Nanobody variants against a bacterial VOC domain-containing protein

The nanobody covered a patch of beta strands and adjoining loops on a bacterial VOC domain-containing protein, where aromatic and aliphatic side chains lay among several glutamates. All structures and binding outcomes here were predicted by computation, and none was measured.

Target sequence: MMLNNVRIEARIPTQDLARARRWYAEKLGLEAVEERENGLRYEGASGVFCLYASAGASDGSFTQVAFYVDDLESTVAVLRSRGVVFEEYEGMRGGIMEIRGNYPSKGSGERAAWFRDSEGNLIGLGEVVP

Starting nanobody: EVKLVESGGGLVQPGGSLRLSCAASGRVTSDRSDGWYRQTPGKQRDLVAGIDPRGIISYGDSVKGRFTISRDNTKNTVYLQMNSLKPEDTAVYYCAASMTYGISGPPQRYWGQGTQVTVSS

The predicted pose of the binder on its target:
């Protein structure tokens, strides 16, 4: 049995699932496509993640999940206008970091920004540089 | 997991020169920003010179034209060439590096232990 031909889905912890549902809808424009007692399923163009009720929380020291977009500057501006607060790190210009390595992306590099969701998870927002 | 070690500090007369080195070991990456900071007793650390991942350099106003930052990525070492030293350059000099591992590993800052530079006649 090989796992290279099966569906892979991410799990994102929440301490208040209802708060997270509202935050994802209001800030990111994402609606759950399925609801279970302790979990919400979200589907993007090619990926799936679930928010779930968890006693444990991320300390936000690592990227929990990343969303890749076609136009990072425009997306950052829209999310800021909806009240998303972006992390600031040394080496950024306009809240965006340019990364010349290929990990774990395709192309010659990537551009990235970060924010935290309502539950403290660190979320990456990226654009592949061909 | 990244360790920075400064060297090259010491006592020098006004008008003299020193070259500081900062060697990095551990999980070092080329996607890094490096800098030199200095601190006098009772004051905050001030940026002296910085170099970003693309090699773009910035200097504090008081050292422009006298100090030069450079970086050798093959040796994981950052240098500060200090010329035309003045008594007001007396401070503990710290190197710092911010290292990132792509979108999965946002930048984390590391500091060295500091090296004393004293400029006096």
């Amino acid at each position: 049995m090989m796992l290279n031909n099966v569906r892979i889905e991410a799990r994102i912890p929440t301490q208040d699932l209802a708060r997270a549902r509202r935050w994802y809808a209001e800030k990111l424009g994402l609606e759950a496509v399925e609801e279970r007692e302790n979990g919400l399923r979200y589907e993007g163009a090619s990926g799936v993640f679930c928010l779930y009720a968890s006693a444990g929380a991320s300390d936000g020291s690592f990227t929990q999940v990343a969303f890749y977009v076609d136009d990072l500057e425009s997306t950052v501006a829209v999310l800021r206008s909806r009240g998303v607060v972006f992390e600031e790190y040394e080496g950024m210009r306009g809240g965006i970091m340019e990364i010349r390595g290929n990990y774990p992306s395709k192309g010659s590099g990537e551009r990235a920004a970060w924010f935290r969701d309502s539950e403290g998870n660190l979320i990456g927002l990226g654009e592949v540089v061909p | 997991e990244v360790k920075l070690v400064e060297s090259g500090g010491g006592l020098v007369q006004p008008g003299g020169s020193l070259r500081l080195s900062c060697a990095a070991s551990g999980r070092v990456t080329s996607d890094r920003s490096d800098g030199w900071y200095r601190q006098t007793p009772g004051k905050q650390r001030d940026l002296v010179a910085g170099i970003d991942p693309r090699g773009i350099i910035s200097y504090g106003d008081s050292v422009k034209g006298r100090f030069t930052i450079s970086r050798d990525n093959t040796k994981n070492t950052v240098y500060l060439q200090m010329n035309s030293l003045k008594p007001e350059d007396t401070a503990v000099y710290y190197c710092a590096a911010s290292m990132t591992y792509g979108i999965s590993g946002p930048p984390q800052r590391y500091w060295g232990q500091g090296t004393q530079v004293t400029v006096s006649s």

Residues are numbered sequentially along each chain, not by an antibody scheme, and belong to the binder unless identified as the target's. Each candidate was made from the running best, initially the starting nanobody, and compared with it.

The first candidate combined P107L and R109G in CDR3. P107 had rested on target Y89, M97 and W114, and R109 had formed a salt bridge with target E90. The model suggested that the pair hindered recognition. The binder could not be placed reliably, and losing either the rigid proline or the arginine could have been responsible.

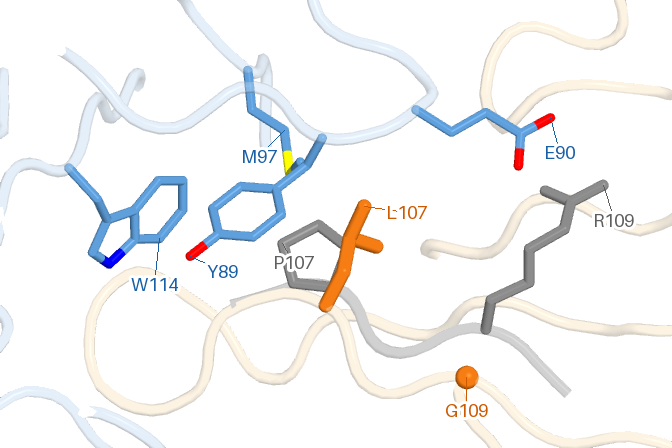
P107L and R109G beside target Y89, E90, M97 and W114, with old side chains gray, new ones orange and target residues blue. Here and below, any dashes link polar atoms that lie close in one sampled model; the text goes by what most predictions agree on, which may be fewer bonds.

D31Q came with I103N. In CDR1, D31 had touched target I99 and hydrogen-bonded to the backbone of target R100 and G101. In CDR3, I103 had nestled among target A66, Y68, E110, A112, W114, G124 and L125. Predicted binding was looser, with no dependable pose. A polar amide plausibly suited that largely nonpolar pocket poorly, though neither mutation was isolated.

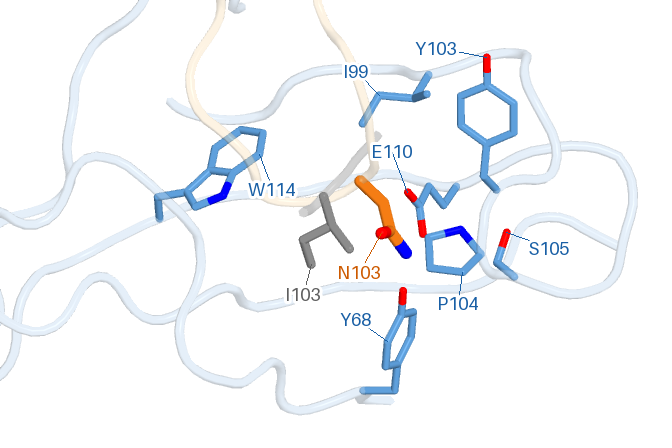
I103N, overlaid on the earlier pose, near target Y68, E110 and W114.

G102L added a side chain where CDR3 had only grazed target I99, Y103, E110 and W114. The predicted outcome was a loss of affinity. Placement was uncertain, but the loop may have needed glycine's small size or backbone freedom.

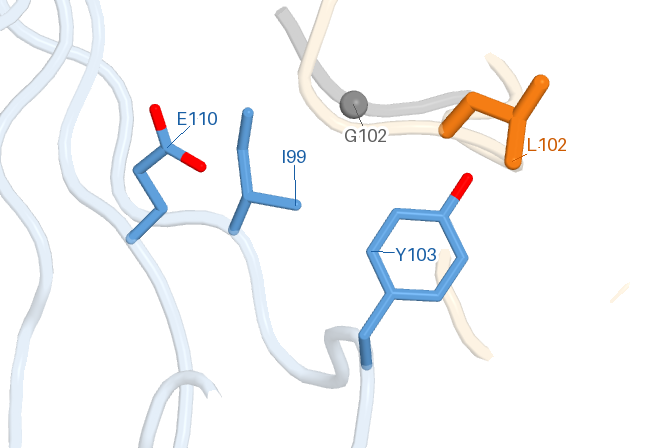
G102L beside target I99, Y103 and E110.

S98L and S104D replaced two CDR3 serines. S98 had lain against target E90, while S104 had made backbone hydrogen bonds with target T63. This candidate was predicted to bind far more tightly and became the running best. Both new residues kept those contacts, and the G105 backbone gained a bond to target T63. D31 lost its bond to target G101, and I103 and P106 stopped packing against target W114. These shifts did not readily explain so large a gain, and neither mutation could be credited alone.

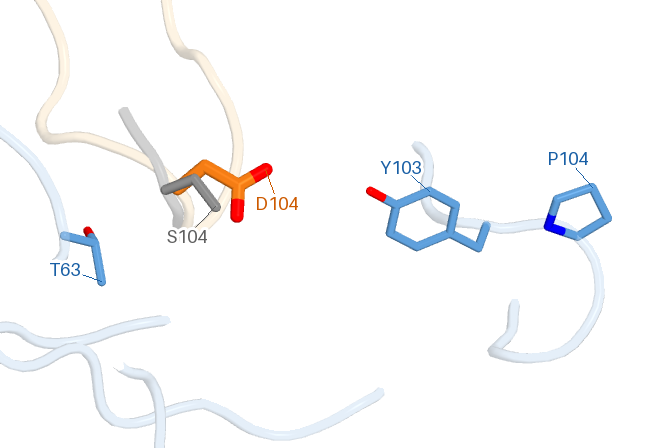
S104D beside target T63, Y103 and P104.

G102M and I103R changed the glycine skirting target I99, E110 and W114 and the isoleucine in the pocket. The model suggested that they greatly hindered recognition, and it gave no trustworthy pose. Crowding at 102 or a buried charge at 103 were both plausible causes.

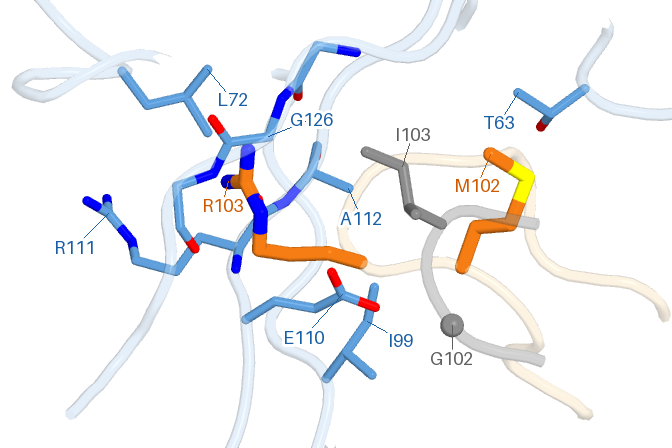
G102M and I103R, overlaid on the earlier pose, near target T63, E110, A112 and L125.

I103S shortened the pocket residue, whose backbone had also bonded to target T63, E110 and W114. With it, the binder was expected to hold far more loosely. Serine hydrogen-bonded to target Y68 and E110, and D104 reached target Y103, but the pocket packing vanished, as did backbone bonds from D104 and G105 to target T63. New polar contacts apparently could not replace a hydrophobic anchor that also positioned the loop.

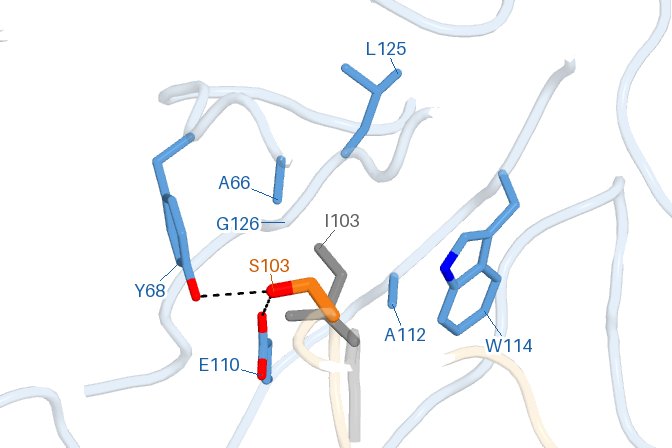
I103S among target A66, Y68, E110, A112 and W114.

D31G removed the aspartate that leaned on target R100 and bonded to its backbone. Computed affinity fell. Glycine made no lasting contact, and P107 lost its packing against target W114, suggesting that this CDR1 foothold helped steady the wider interface.

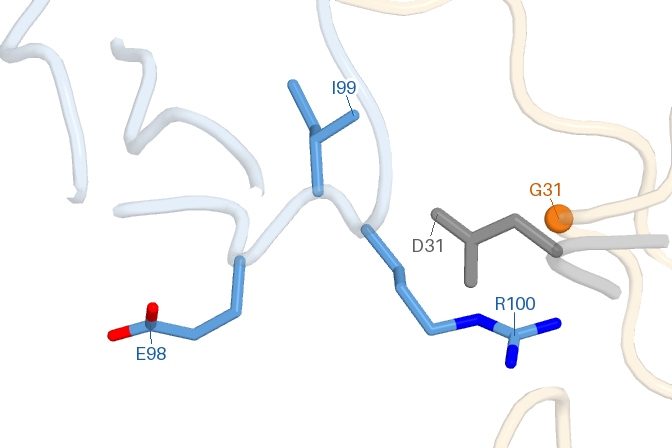
D31G beside target E98, I99 and R100.

P107M and R109P replaced the proline on target Y89, M97 and W114 and the arginine paired with target E90. Modelled binding was far looser than for the running best, and the pose was unresolved. Removing one proline and inserting another may have reshaped CDR3, besides sacrificing the salt bridge.

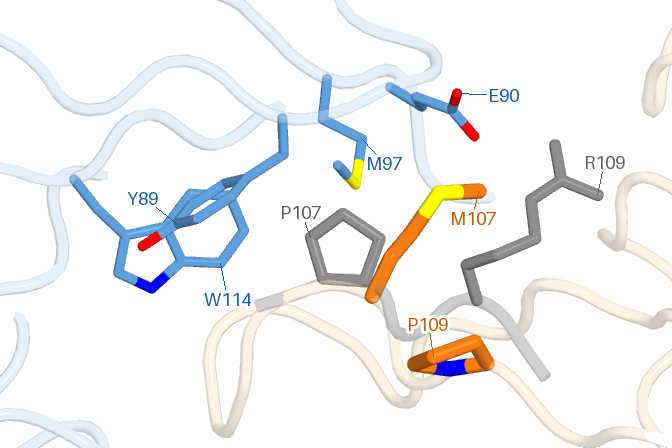
P107M and R109P beside target Y89, E90, M97 and W114.

P53D accompanied P107W. P53, in CDR2, had brushed target R100, while P107 had sat on target Y89, M97 and W114. The model indicated much poorer recognition and offered no reliable placement. Tryptophan may have been too bulky for the proline's niche, although the CDR2 mutation could also have contributed.

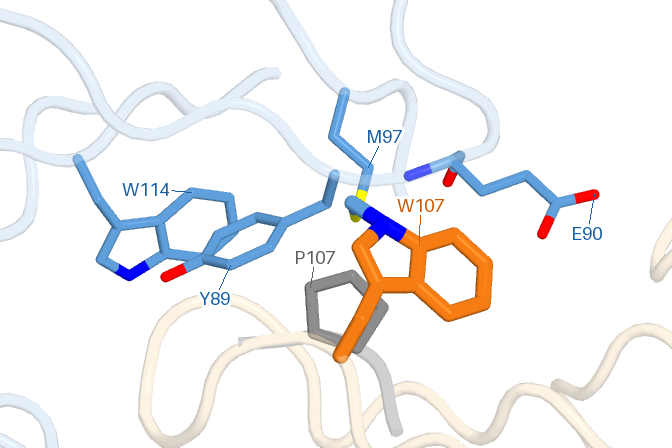
P107W beside target Y89, E90, M97 and W114.

G105R and R109L altered a glycine whose backbone bonded to target T63 and the arginine bridging to target E90. The binder was predicted to hold more tightly, and both mutations were carried forward. R105 only skimmed target T63 and W114, while L109 lay against target E90. Packing also appeared between P53 and target R100, T100 and target M97, and I103 and target W114. A closer overall fit perhaps outweighed the lost polar bonds, but each mutation's share was unknown.

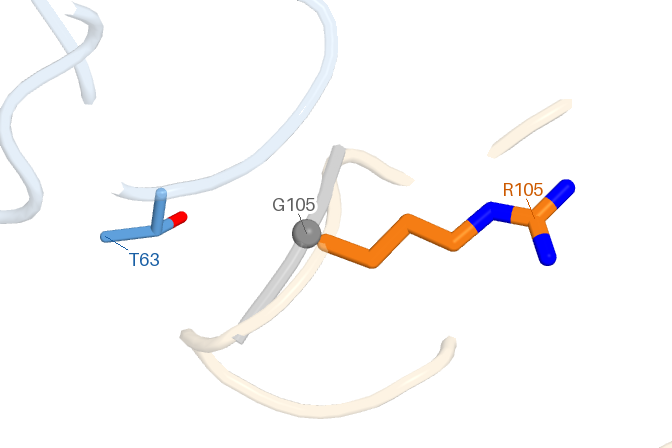
G105R beside target T63.

T100I changed a CDR3 threonine that touched target M97. The prediction was a gain of affinity, making this the running best. Isoleucine kept that contact and added target I99. It retained threonine's branched shape without the hydroxyl, which probably suited these nonpolar neighbours.

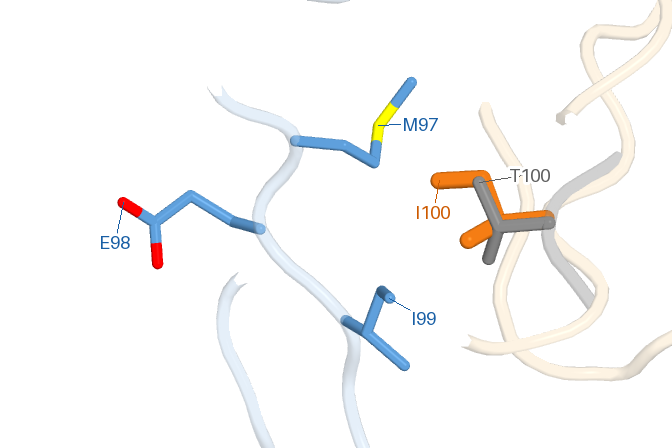
T100I beside target M97, E98 and I99.

I100Y was paired with P106M. I100 had spanned target M97 and I99, and P106 had rested on target Y89 and L122. Binding was computed to be far looser. Y100 kept only target M97, and D31 lost its bond to target R100, although M106 added target E87 and W114 and L109 gained target Y89. The extra contacts may have come at the cost of loop shape or fit at 100.

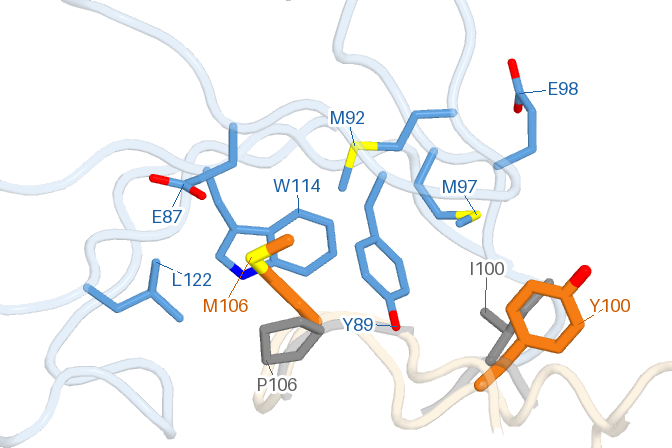
I100Y and P106M near target E87, Y89, M97, W114 and L122.

D31R and L109K replaced the aspartate bonded to target R100 and the leucine against target E90. The model suggested that recognition suffered. K109 kept the packing and added a salt bridge to target E90, while R31 touched target R100 without the backbone bond. That loss, and two positive charges side by side, were plausible causes.

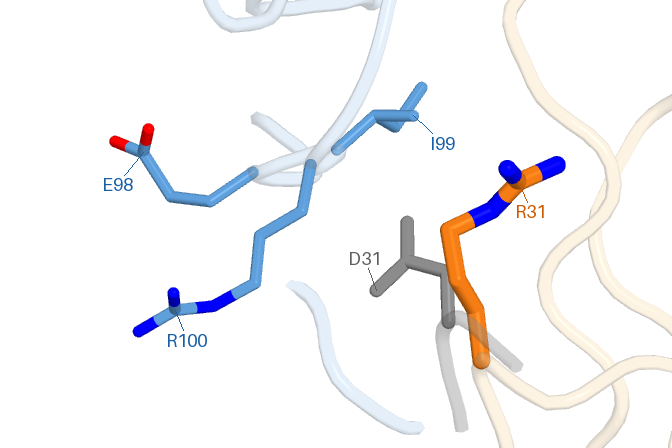
D31R beside target E98, I99 and R100.

L109K alone changed the same leucine on target E90. The binder was predicted to bind about as before, so the running best kept leucine. Lysine again packed and formed the salt bridge, whose benefit may have been offset by the cost of shedding water. This pointed to D31R as the liability in the preceding pair.

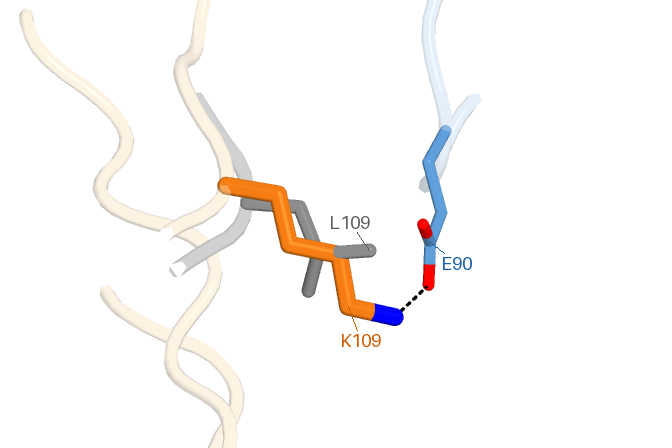
L109K beside target E90.

G102Y and I103H put rings in place of the glycine near target I99 and the isoleucine enclosed by target A66, Y68, W114 and their neighbours. A large loss of affinity was predicted, without a credible pose. The site probably could not accommodate one or both rings.

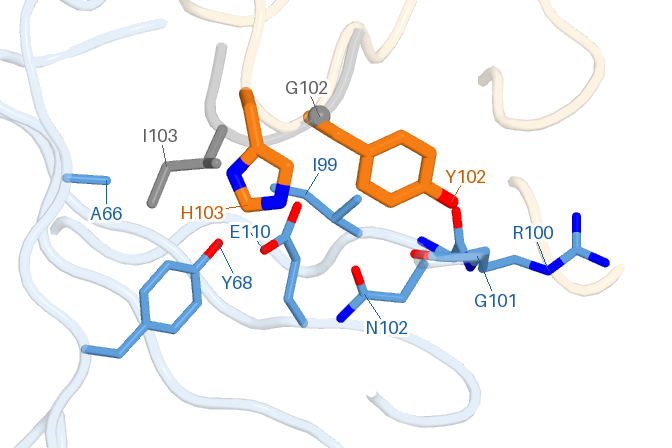
G102Y and I103H, overlaid on the earlier pose, near target A66, Y68, I99 and E110.

D31Y and P107L changed the aspartate on target R100 and the proline on target Y89, M97 and W114. Expected binding was far looser than for the running best. No firm placement emerged to separate their effects, but the result agreed with earlier candidates altered at either position.

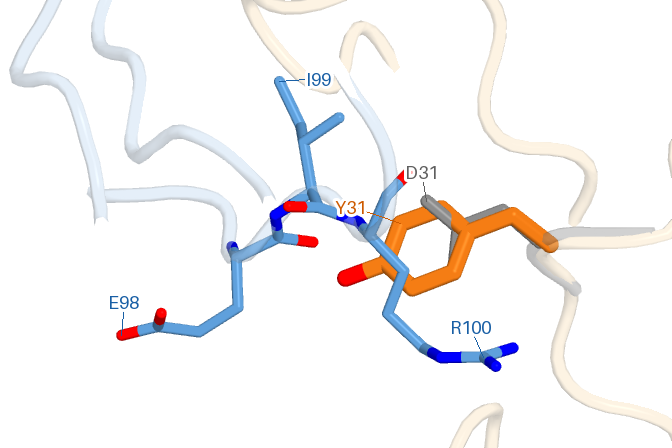
D31Y, overlaid on the earlier pose, near target E98, I99 and R100.

The best design overall carried S98L, T100I, S104D, G105R and R109L. Its interface was modelled with confidence, and it was predicted to bind far better than the start.

Final nanobody: EVKLVESGGGLVQPGGSLRLSCAASGRVTSDRSDGWYRQTPGKQRDLVAGIDPRGIISYGDSVKGRFTISRDNTKNTVYLQMNSLKPEDTAVYYCAALMIYGIDRPPQLYWGQGTQVTVSS

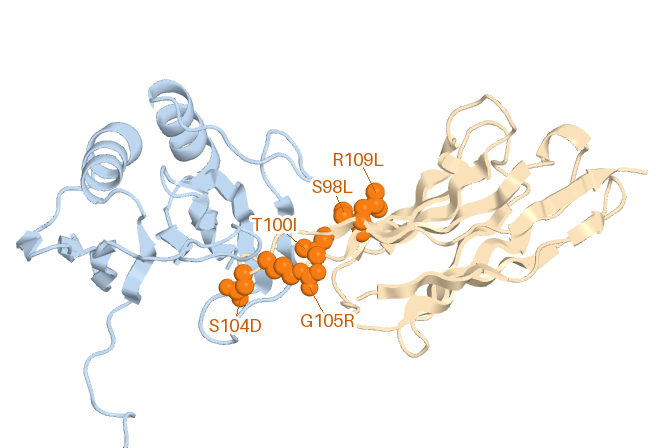
The final complex, with the target pale blue, the binder pale orange and side chains that differ from the start as orange spheres.

The predictions favored an interface carried by CDR3, with hydrophobic I103 in the pocket around target A66, Y68 and W114, glycine at 102, and the backbone of 104 bonded to target T63. They preferred branched, nonpolar I100 against target M97 and I99, and an aspartate at 31 bonded to target R100. Prolines at 106 and 107 appeared worth keeping against target Y89, as did P53 near target R100, though each was changed only alongside another residue. L98 with D104, and R105 with L109, were likewise supported only as pairs, and 109 accepted leucine or lysine beside target E90. The predictions argued against polar or charged side chains at 103, added bulk at 102, replacing D31 or those prolines, and assuming that an extra hydrogen bond or salt bridge would tighten binding.